Reshaping a nanobody interface on HsaB

The site on HsaB, the reductase subunit of a bacterial flavin-dependent monooxygenase, posed a problem of mixed chemistry. Small hydrophobic side chains lay among hydroxyls and charges of both signs, so a binder had to cover the nonpolar surface without leaving polar groups buried and unpaired.

The target sequence: MTVVTTVTDAGEPVGLTANSFSSVSLEPPLVLFCLDRSSHNLDAFRASGRFAVNVLGDEQRDLSVRFSTTIGDRWDGVAWERWETGAPVLDGCLATLDCETEAVHDGGDHVILVGRVKRLASTADGKPLLYFRGNYATVED

The starting nanobody: QLQLVESGGGLVQAGGSMRLSCAASRNFDNFEMGWHRQAPGKQRELVAKIFEEFTEYADSVKGRFTISRDNTKNTVYLQMNSLKVEDTAVYYCAAREVFSGRYYWGQGTQVTVSS

Folding the sequences together gives this model.
């Protein structure tokens, strides 16, 4: 599970939980995620030219739930910082990829956002937060 | 692929109460569930929504309406108290799939509040 993040022209943080993350290329380093055209975050992601992919660890279910809903202030009490692009980088994630938007493609009822990785950080340890058949899960040792 | 069926609407006097139900065709644990309404000649507006422990209400209904859900029955409720004539509208159940943002809508149920 990931939380994909960006920033509006006004400097407001934007984030949503996504399960459509993939590597695309090693050289240049490219990744993608897919966003439903009905998402109210679409304009922010399209216009900003940047996004971060925050890969969640198995202890971060609450963060995944928080960024899954439109209810309330999702950013209240959330620890984050800016890297090179200015997209929000969430604290304590298994990995984070700070990206400049390389391309936006049509994908039917979704758009495909391709990002060029500018900075990457990951932890040596930890297990990913998984989502399988409607349920949160983790990897067994 | 989610179907929503509202029930419980009808005629009620001002100051009265009414409970709406929305039956989902399957489990909605990964859906943000809600109620919207549309009065004649007006745009559809949010009334209330719920996801896990999170709830939100339109200012016009705070303190009078309560959204709740029973996941074992795949049902969402709207308890409407202290009803006003301006609450007259068609009430729609909505479900937003949290990862895609895709919306599913019921057919609506009429609520008419008479003075």
């Amino acid at each position: 599970m990931t939380v994909v993040t960006t920033v509006t022209d006004a400097g407001e943080p934007v984030g949503l939980t996504a399960n459509s993350f993939s590597s695309v290329s090693l050289e240049p380093p490219l990744v993608l995620f897919c966003l439903d055209r009905s998402s109210h975050n679409l304009d922010a992601f399209r216009a900003s030219g940047r996004f971060a992919v925050n890969v969640l660890g198995d202890e971060q279910r609450d963060l995944s739930v928080r960024f899954s809903t439109t209810i309330g202030d999702r950013w209240d009490g959330v620890a984050w910082e800016r890297w090179e692009t200015g997209a929000p980088v969430l604290d304590g994630c298994l990995a984070t990829l700070d990206c400049e938007t390389e391309a936006v493609h049509d994908g039917g009822d979704h758009v495909i956002l391709v990002g060029r990785v500018k900075r990457l950080a990951s932890t040596a340890d930890g297990k990913p937060l998984l989502y399988f058949r409607g349920n949160y899960a983790t990897v067994e040792d | 692929q989610l179907q929503l069926v509202e029930s419980g609407g009808g005629l009620v006097q001002a100051g009265g109460s009414m409970r709406l139900s929305c039956a989902a065709s399957r489990n909605f644990d990964n859906f943000e569930m809600g109620w919207h309404r549309q009065a004649p000649g007006k745009q559809r507006e949010l009334v209330a929504k719920i996801f896990e422990e999170f709830t939100e209400y339109a200012d016009s209904v705070k303190g009078r309406f309560t959204i709740s859900r029973d996941n074992t029955k795949n049902t969402v409720y709207l308890q409407m108290n202290s009803l006003k004539v301006e609450d007259t509208a068609v009430y729609y159940c909505a479900a937003r799939e949290v990862f895609s943002g895709r919306y599913y809508w019921g057919q609506g149920t009429q609520v008419t509040v008479s003075s």

All structures and effects on binding here came from computation, and are plausible estimates rather than measurements. Residues are numbered sequentially along each chain, not by an antibody scheme. Each trial was built on and compared with the best design so far, called the reference.

Trial 1 assessed F54Y in CDR2, and the binder was predicted to outperform the starting design. Phe54 had rested against the target's Ile71, and Tyr54 kept that contact while also reaching Thr69. A ring tipped with a hydroxyl plausibly suited this partly polar loop, although no new hydrogen bond appeared. The change was carried forward.

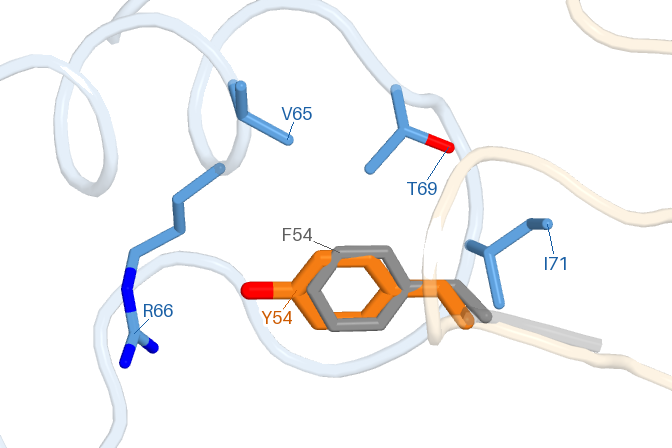
F54Y beside target Val65, Thr69 and Ile71, with the old side chain gray, the new one orange and the target's residues blue. Only one of the repeated predictions is pictured each time, with dashes for its possible hydrogen bonds; the discussion ignores those that don't recur across predictions.

In trial 2, D29N+F51Y, when placed in the reference, shifted predicted binding favorably. In CDR1, Asp29 had lacked a steady partner, whereas Asn29 lay against the target's Gly134 and hydrogen-bonded to Asn135. In CDR2, Tyr51 covered target Val65 and Thr69 just as phenylalanine had. Elsewhere, binder Glu53 gained a salt bridge to target Arg61, binder Arg96 came near the like charge of target Arg74, and binder Glu32 left target Ile71. An amide can donate hydrogen bonds that a carboxylate cannot, but this trial could not divide the credit. Both changes were kept.

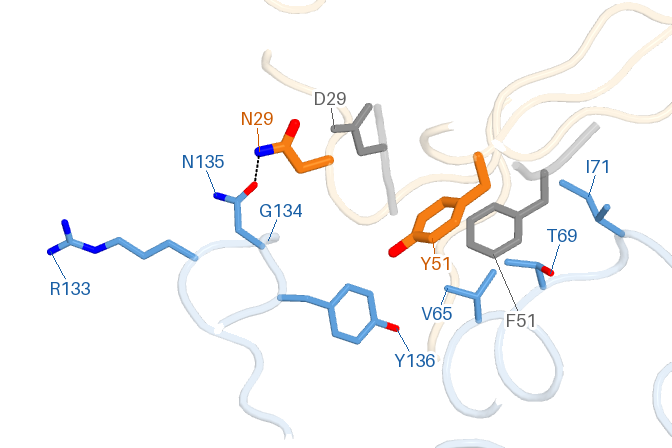
D29N+F51Y with target Val65, Thr69, Gly134 and Asn135.

The E56Y variant of trial 3 was expected to bind less tightly than the reference. Glu56, in CDR2, had hydrogen-bonded to the backbone of target Gly72, while the tyrosine only grazed target Ile71. The binder had apparently traded a polar contact for a ring with little to lie on, and Glu56 stayed.

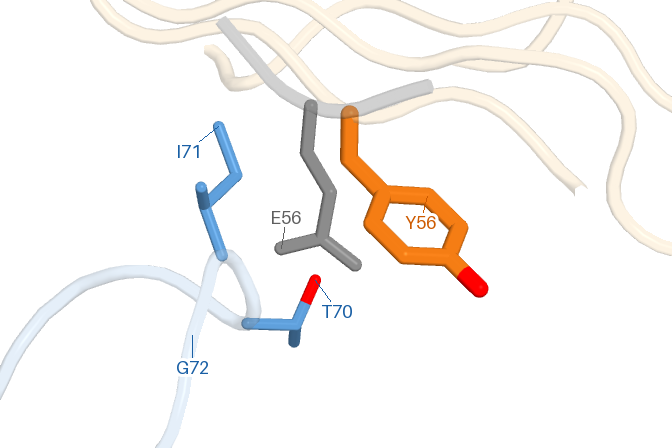
E56Y with target Thr70, Ile71 and Gly72.

With R96M in trial 4, the complex was predicted to form about as readily as before. Arg96, in CDR3, had hydrogen-bonded to the backbone of target Ser68 and leaned on Thr70, with its charge close to the target's Arg74. Methionine gave up the bond but lay across target Thr69 and Thr70. Added packing and relief from repulsion may have offset the loss. The reference kept its arginine.

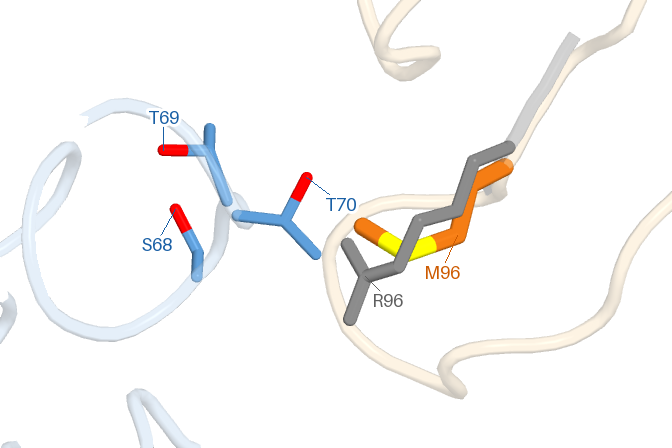
R96M with target Ser68, Thr69 and Thr70.

Trial 5 assessed N29D+Y54V, and the modelled binder fell far short of the reference. Its pose shifted. Asp29 lost the contacts with target Gly134 and Asn135 and merely brushed Arg61. Tyr54, which in this reference had hydrogen-bonded to target Asp62 and covered Val65 and Ile71, gave way to a valine that reached only Ile71. Binder Asn30 picked up a hydrogen bond to target Arg61, but binder Glu53 lost its salt bridge and binder Val98 came off target Ser68. Weakening two loops at once may have let the nanobody slide, though neither change could be blamed alone. Both were dropped.

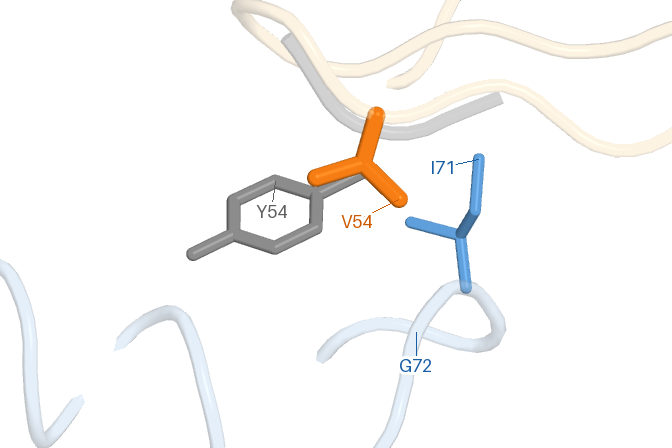
Y54V near target Ile71 and Gly72, with the old binder laid onto the new pose.

Placed in the reference in trial 6, Y54N left predicted binding about where it was. Asn54 retained only the contact with target Ile71, and the salt bridge from binder Glu53 disappeared. Binder Glu32, however, gained packing and a backbone hydrogen bond at target Ile71, and binder Phe99 reached target Ser68. These gains may have compensated, and a ring at position 54 did not appear indispensable. Tyr54 remained.

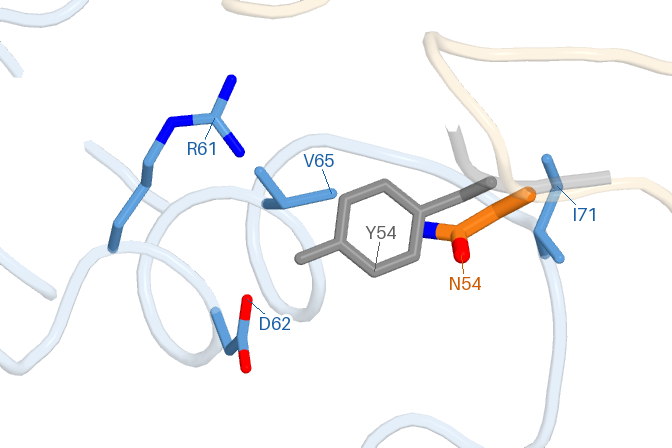
Y54N with target Asp62, Val65 and Ile71.

The Y51F+R96Q variant of trial 7 was expected to bind far less tightly than the reference. Phe51 still covered target Val65 and Thr69 and added Ser68, but Gln96 held none of the arginine's contacts. Binder Asn29 also lost its packing against target Gly134, binder Glu32 its packing against target Thr70, and binder Glu53 its salt bridge. Of the two changed positions, 96 showed the clearer loss, but the pair alone could not establish the cause. Neither change was kept.

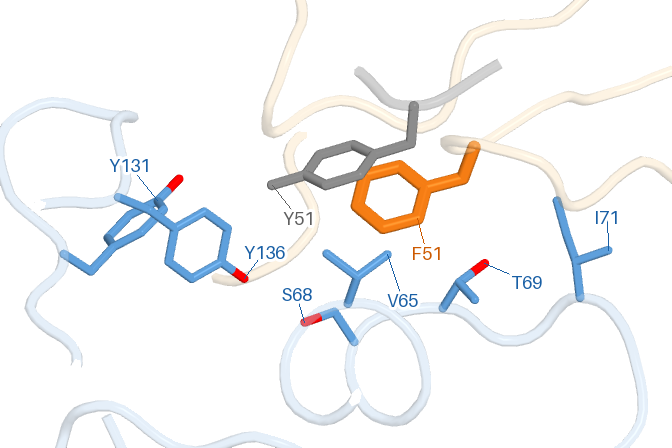
Y51F with target Val65, Ser68 and Thr69.

When the binder underwent V98T in trial 8, the complex was predicted to form less readily. Valine and threonine at this CDR3 position both sat against target Ser68, so the contacts did not explain the result. One possibility was that the new hydroxyl shed water without finding a partner. Val98 was retained.

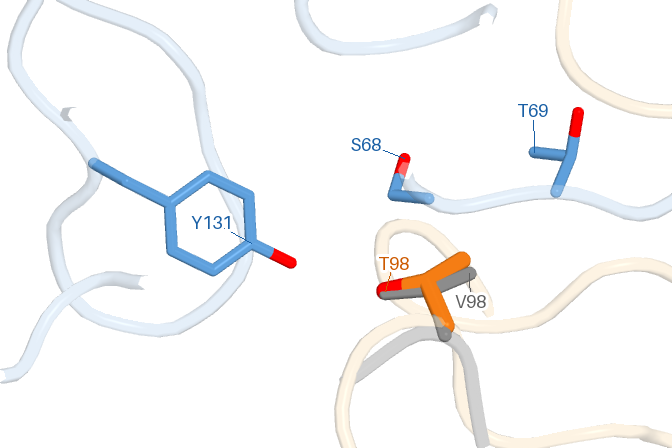
V98T with target Ser68, Thr69 and Tyr131.

Trial 9 assessed R96Q alone, and the binder was computed to underperform the reference. Glutamine lost the hydrogen bond to target Ser68 and scarcely reached Thr70, and the salt bridge from binder Glu53 was again absent. Since methionine had been tolerated, lost packing seemed a likelier cause than lost charge. The milder decline than in trial 7 also suggested that the hydroxyl of binder Tyr51 helped, at least alongside Gln96. The reference stood.

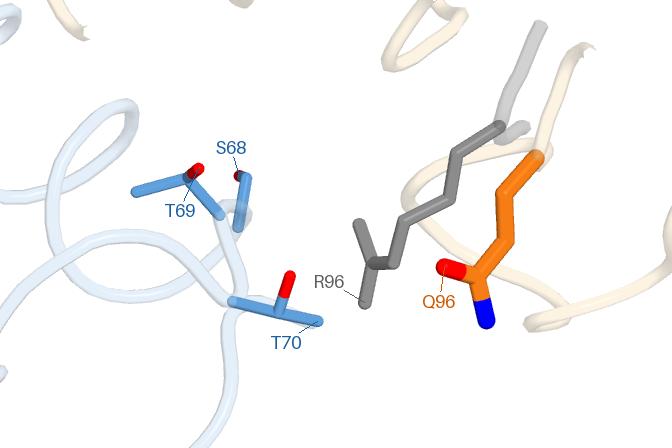
R96Q with target Ser68, Thr69 and Thr70.

In trial 10, R96D shifted predicted binding sharply for the worse. Aspartate made no lasting contact with the target. Despite some new packing elsewhere, binder Glu32 lost a hydrogen bond and its packing at target Thr70, and binder Asn29 no longer lay against target Gly134. A negative charge might have seemed a good match for the nearby target Arg74, but this side chain was probably too short to reach it or to cover Thr70. The change was discarded.

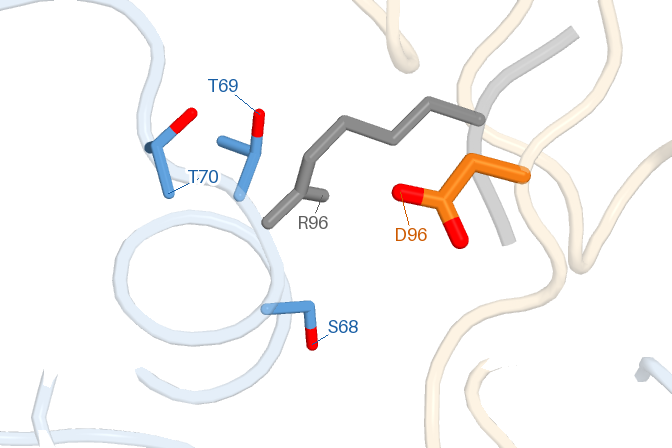
R96D with target Ser68, Thr69 and Thr70.

The E97D variant of trial 11 was expected to bind more tightly than the reference. Neither acid at this CDR3 position steadily touched the target, so direct contacts offered no explanation. Removing one methylene while keeping the charge may have favored a loop shape suited to the site. Asp97 became part of the reference.

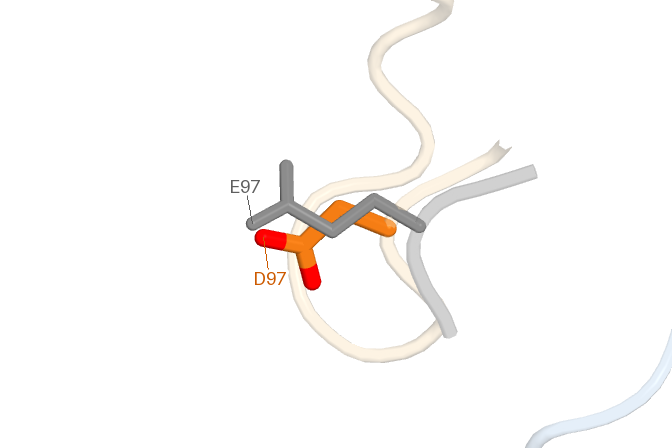
E97D, with no target residue close enough to be drawn.

With E52Y in trial 12, the complex was predicted to form less readily. Glu52, in CDR2, had made a salt bridge to target Arg61 and touched Val65. Tyrosine spread over the target's Arg61, Val65 and Tyr136 but could not supply the countercharge, and binder Arg102 lost its packing against target Asp109. The broader contact apparently did not repay the lost ion pair, and Glu52 stayed.

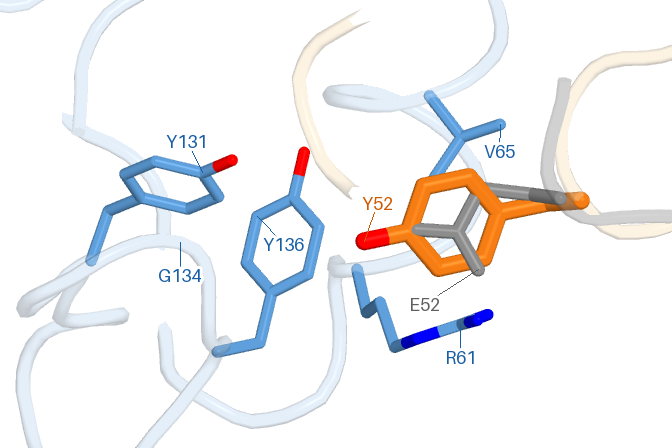
E52Y with target Arg61, Val65 and Tyr136.

Trial 13 assessed S100E in CDR3, and the modelled binder performed much like the reference. Ser100 had nestled against target Asp36 and used its own backbone to hydrogen-bond to target Ser38. Glutamate instead bonded to target His110, while bringing its charge near that of Asp36. The gain and the costs may have roughly cancelled, and the change was not adopted.

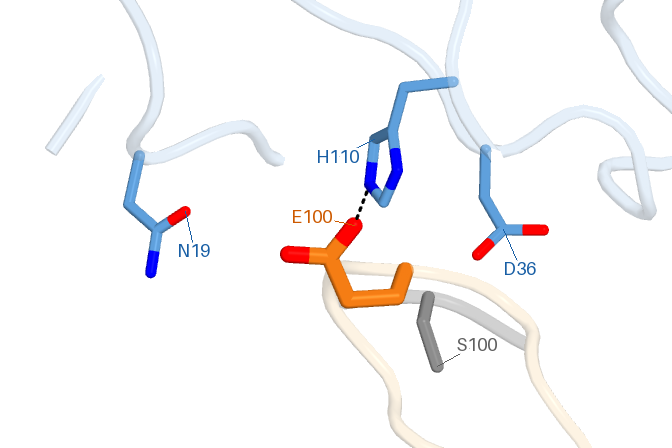
S100E with target Asn19, Asp36 and His110.

Introduced in trial 14, Y54T shifted predicted binding unfavorably. Tyr54 had by now spanned target Val65, Thr69 and Ile71, whereas threonine only skimmed Ile71. Binder Glu53 lost both its salt bridge to target Arg61 and its uncomfortable closeness to target Asp62. Size alone could not explain the result, given the tolerance for asparagine, so branching near the backbone, shared by threonine and valine, may have fitted poorly here. Tyr54 was kept.

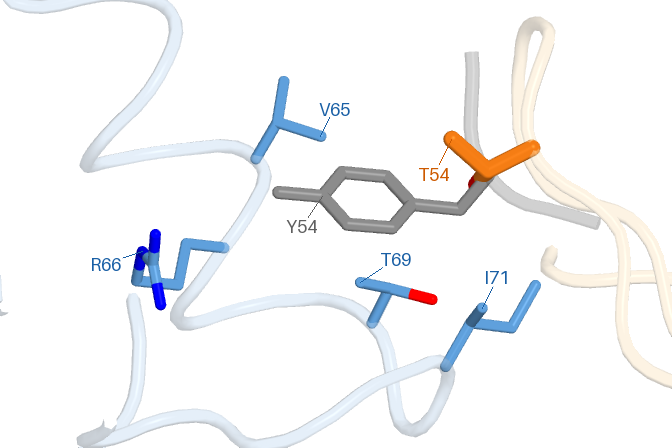
Y54T with target Val65, Thr69 and Ile71.

The N30D+Y51F variant of trial 15 was expected to bind less tightly than the reference. In CDR1, Asn30 had rested on target Tyr131 and hydrogen-bonded to it through the binder backbone, and Asp30 still touched and bonded to that tyrosine. Phe51 again added target Ser68 to Val65 and Thr69, while binder Glu53 lost its salt bridge. That bridge had vanished without evident cost in trial 6, so the contacts gave no firm explanation, and neither change was isolated. Both were dropped.

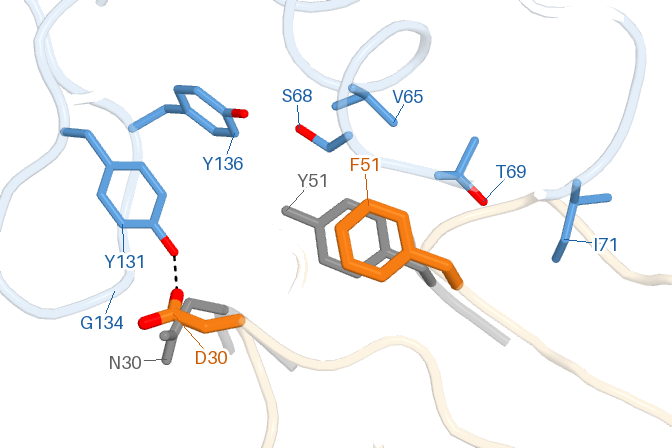
N30D+Y51F with target Val65, Ser68, Thr69 and Tyr131.

The best design overall was the reference established in trial 11, carrying D29N+F51Y+F54Y+E97D. It was predicted to be far better than the starting nanobody, and its interface was modelled with confidence.

Its sequence: QLQLVESGGGLVQAGGSMRLSCAASRNFNNFEMGWHRQAPGKQRELVAKIYEEYTEYADSVKGRFTISRDNTKNTVYLQMNSLKVEDTAVYYCAARDVFSGRYYWGQGTQVTVSS

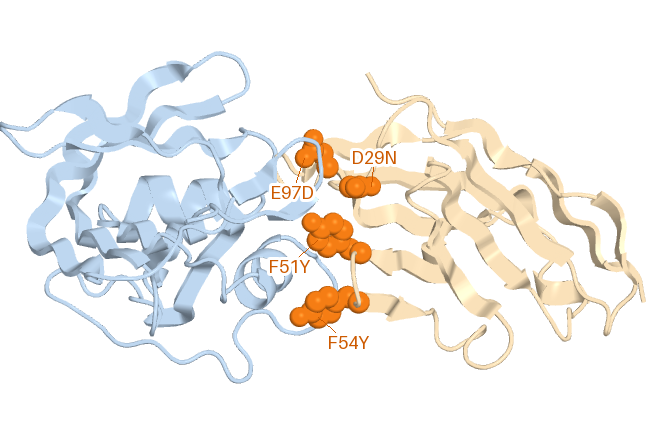
The whole final complex, with the target pale blue, the binder pale orange and the side chains that differ from the start as orange spheres.

Taken together, the predictions favored a binder that covered the target's stretch from Val65 to Ile71 and secured its edges with polar contacts. In the binder's CDR2, that meant tyrosines at 51 and 54, with asparagine tolerated at 54, a glutamate at 52 facing target Arg61, and glutamate over tyrosine at 56. In CDR1, asparagines at 29 and 30 met target Gly134, Asn135 and Tyr131, though both positions were changed only as part of a pair. CDR3 did best with a long side chain at 96 that reached target Thr70, whether arginine or methionine, with aspartate at the noncontacting position 97 and nonpolar valine at 98. Binder Glu32 and Lys49 held target Thr70 and Ile71, binder Phe99 covered target Met1 and Tyr131, and binder Arg102 paired with target Asp36 and Asp109, but none of these was varied. The predictions argued against shorter polar or acidic residues at binder position 96, threonine or possibly valine at 54, a hydroxyl at 98, and giving up a paired glutamate for aromatic bulk.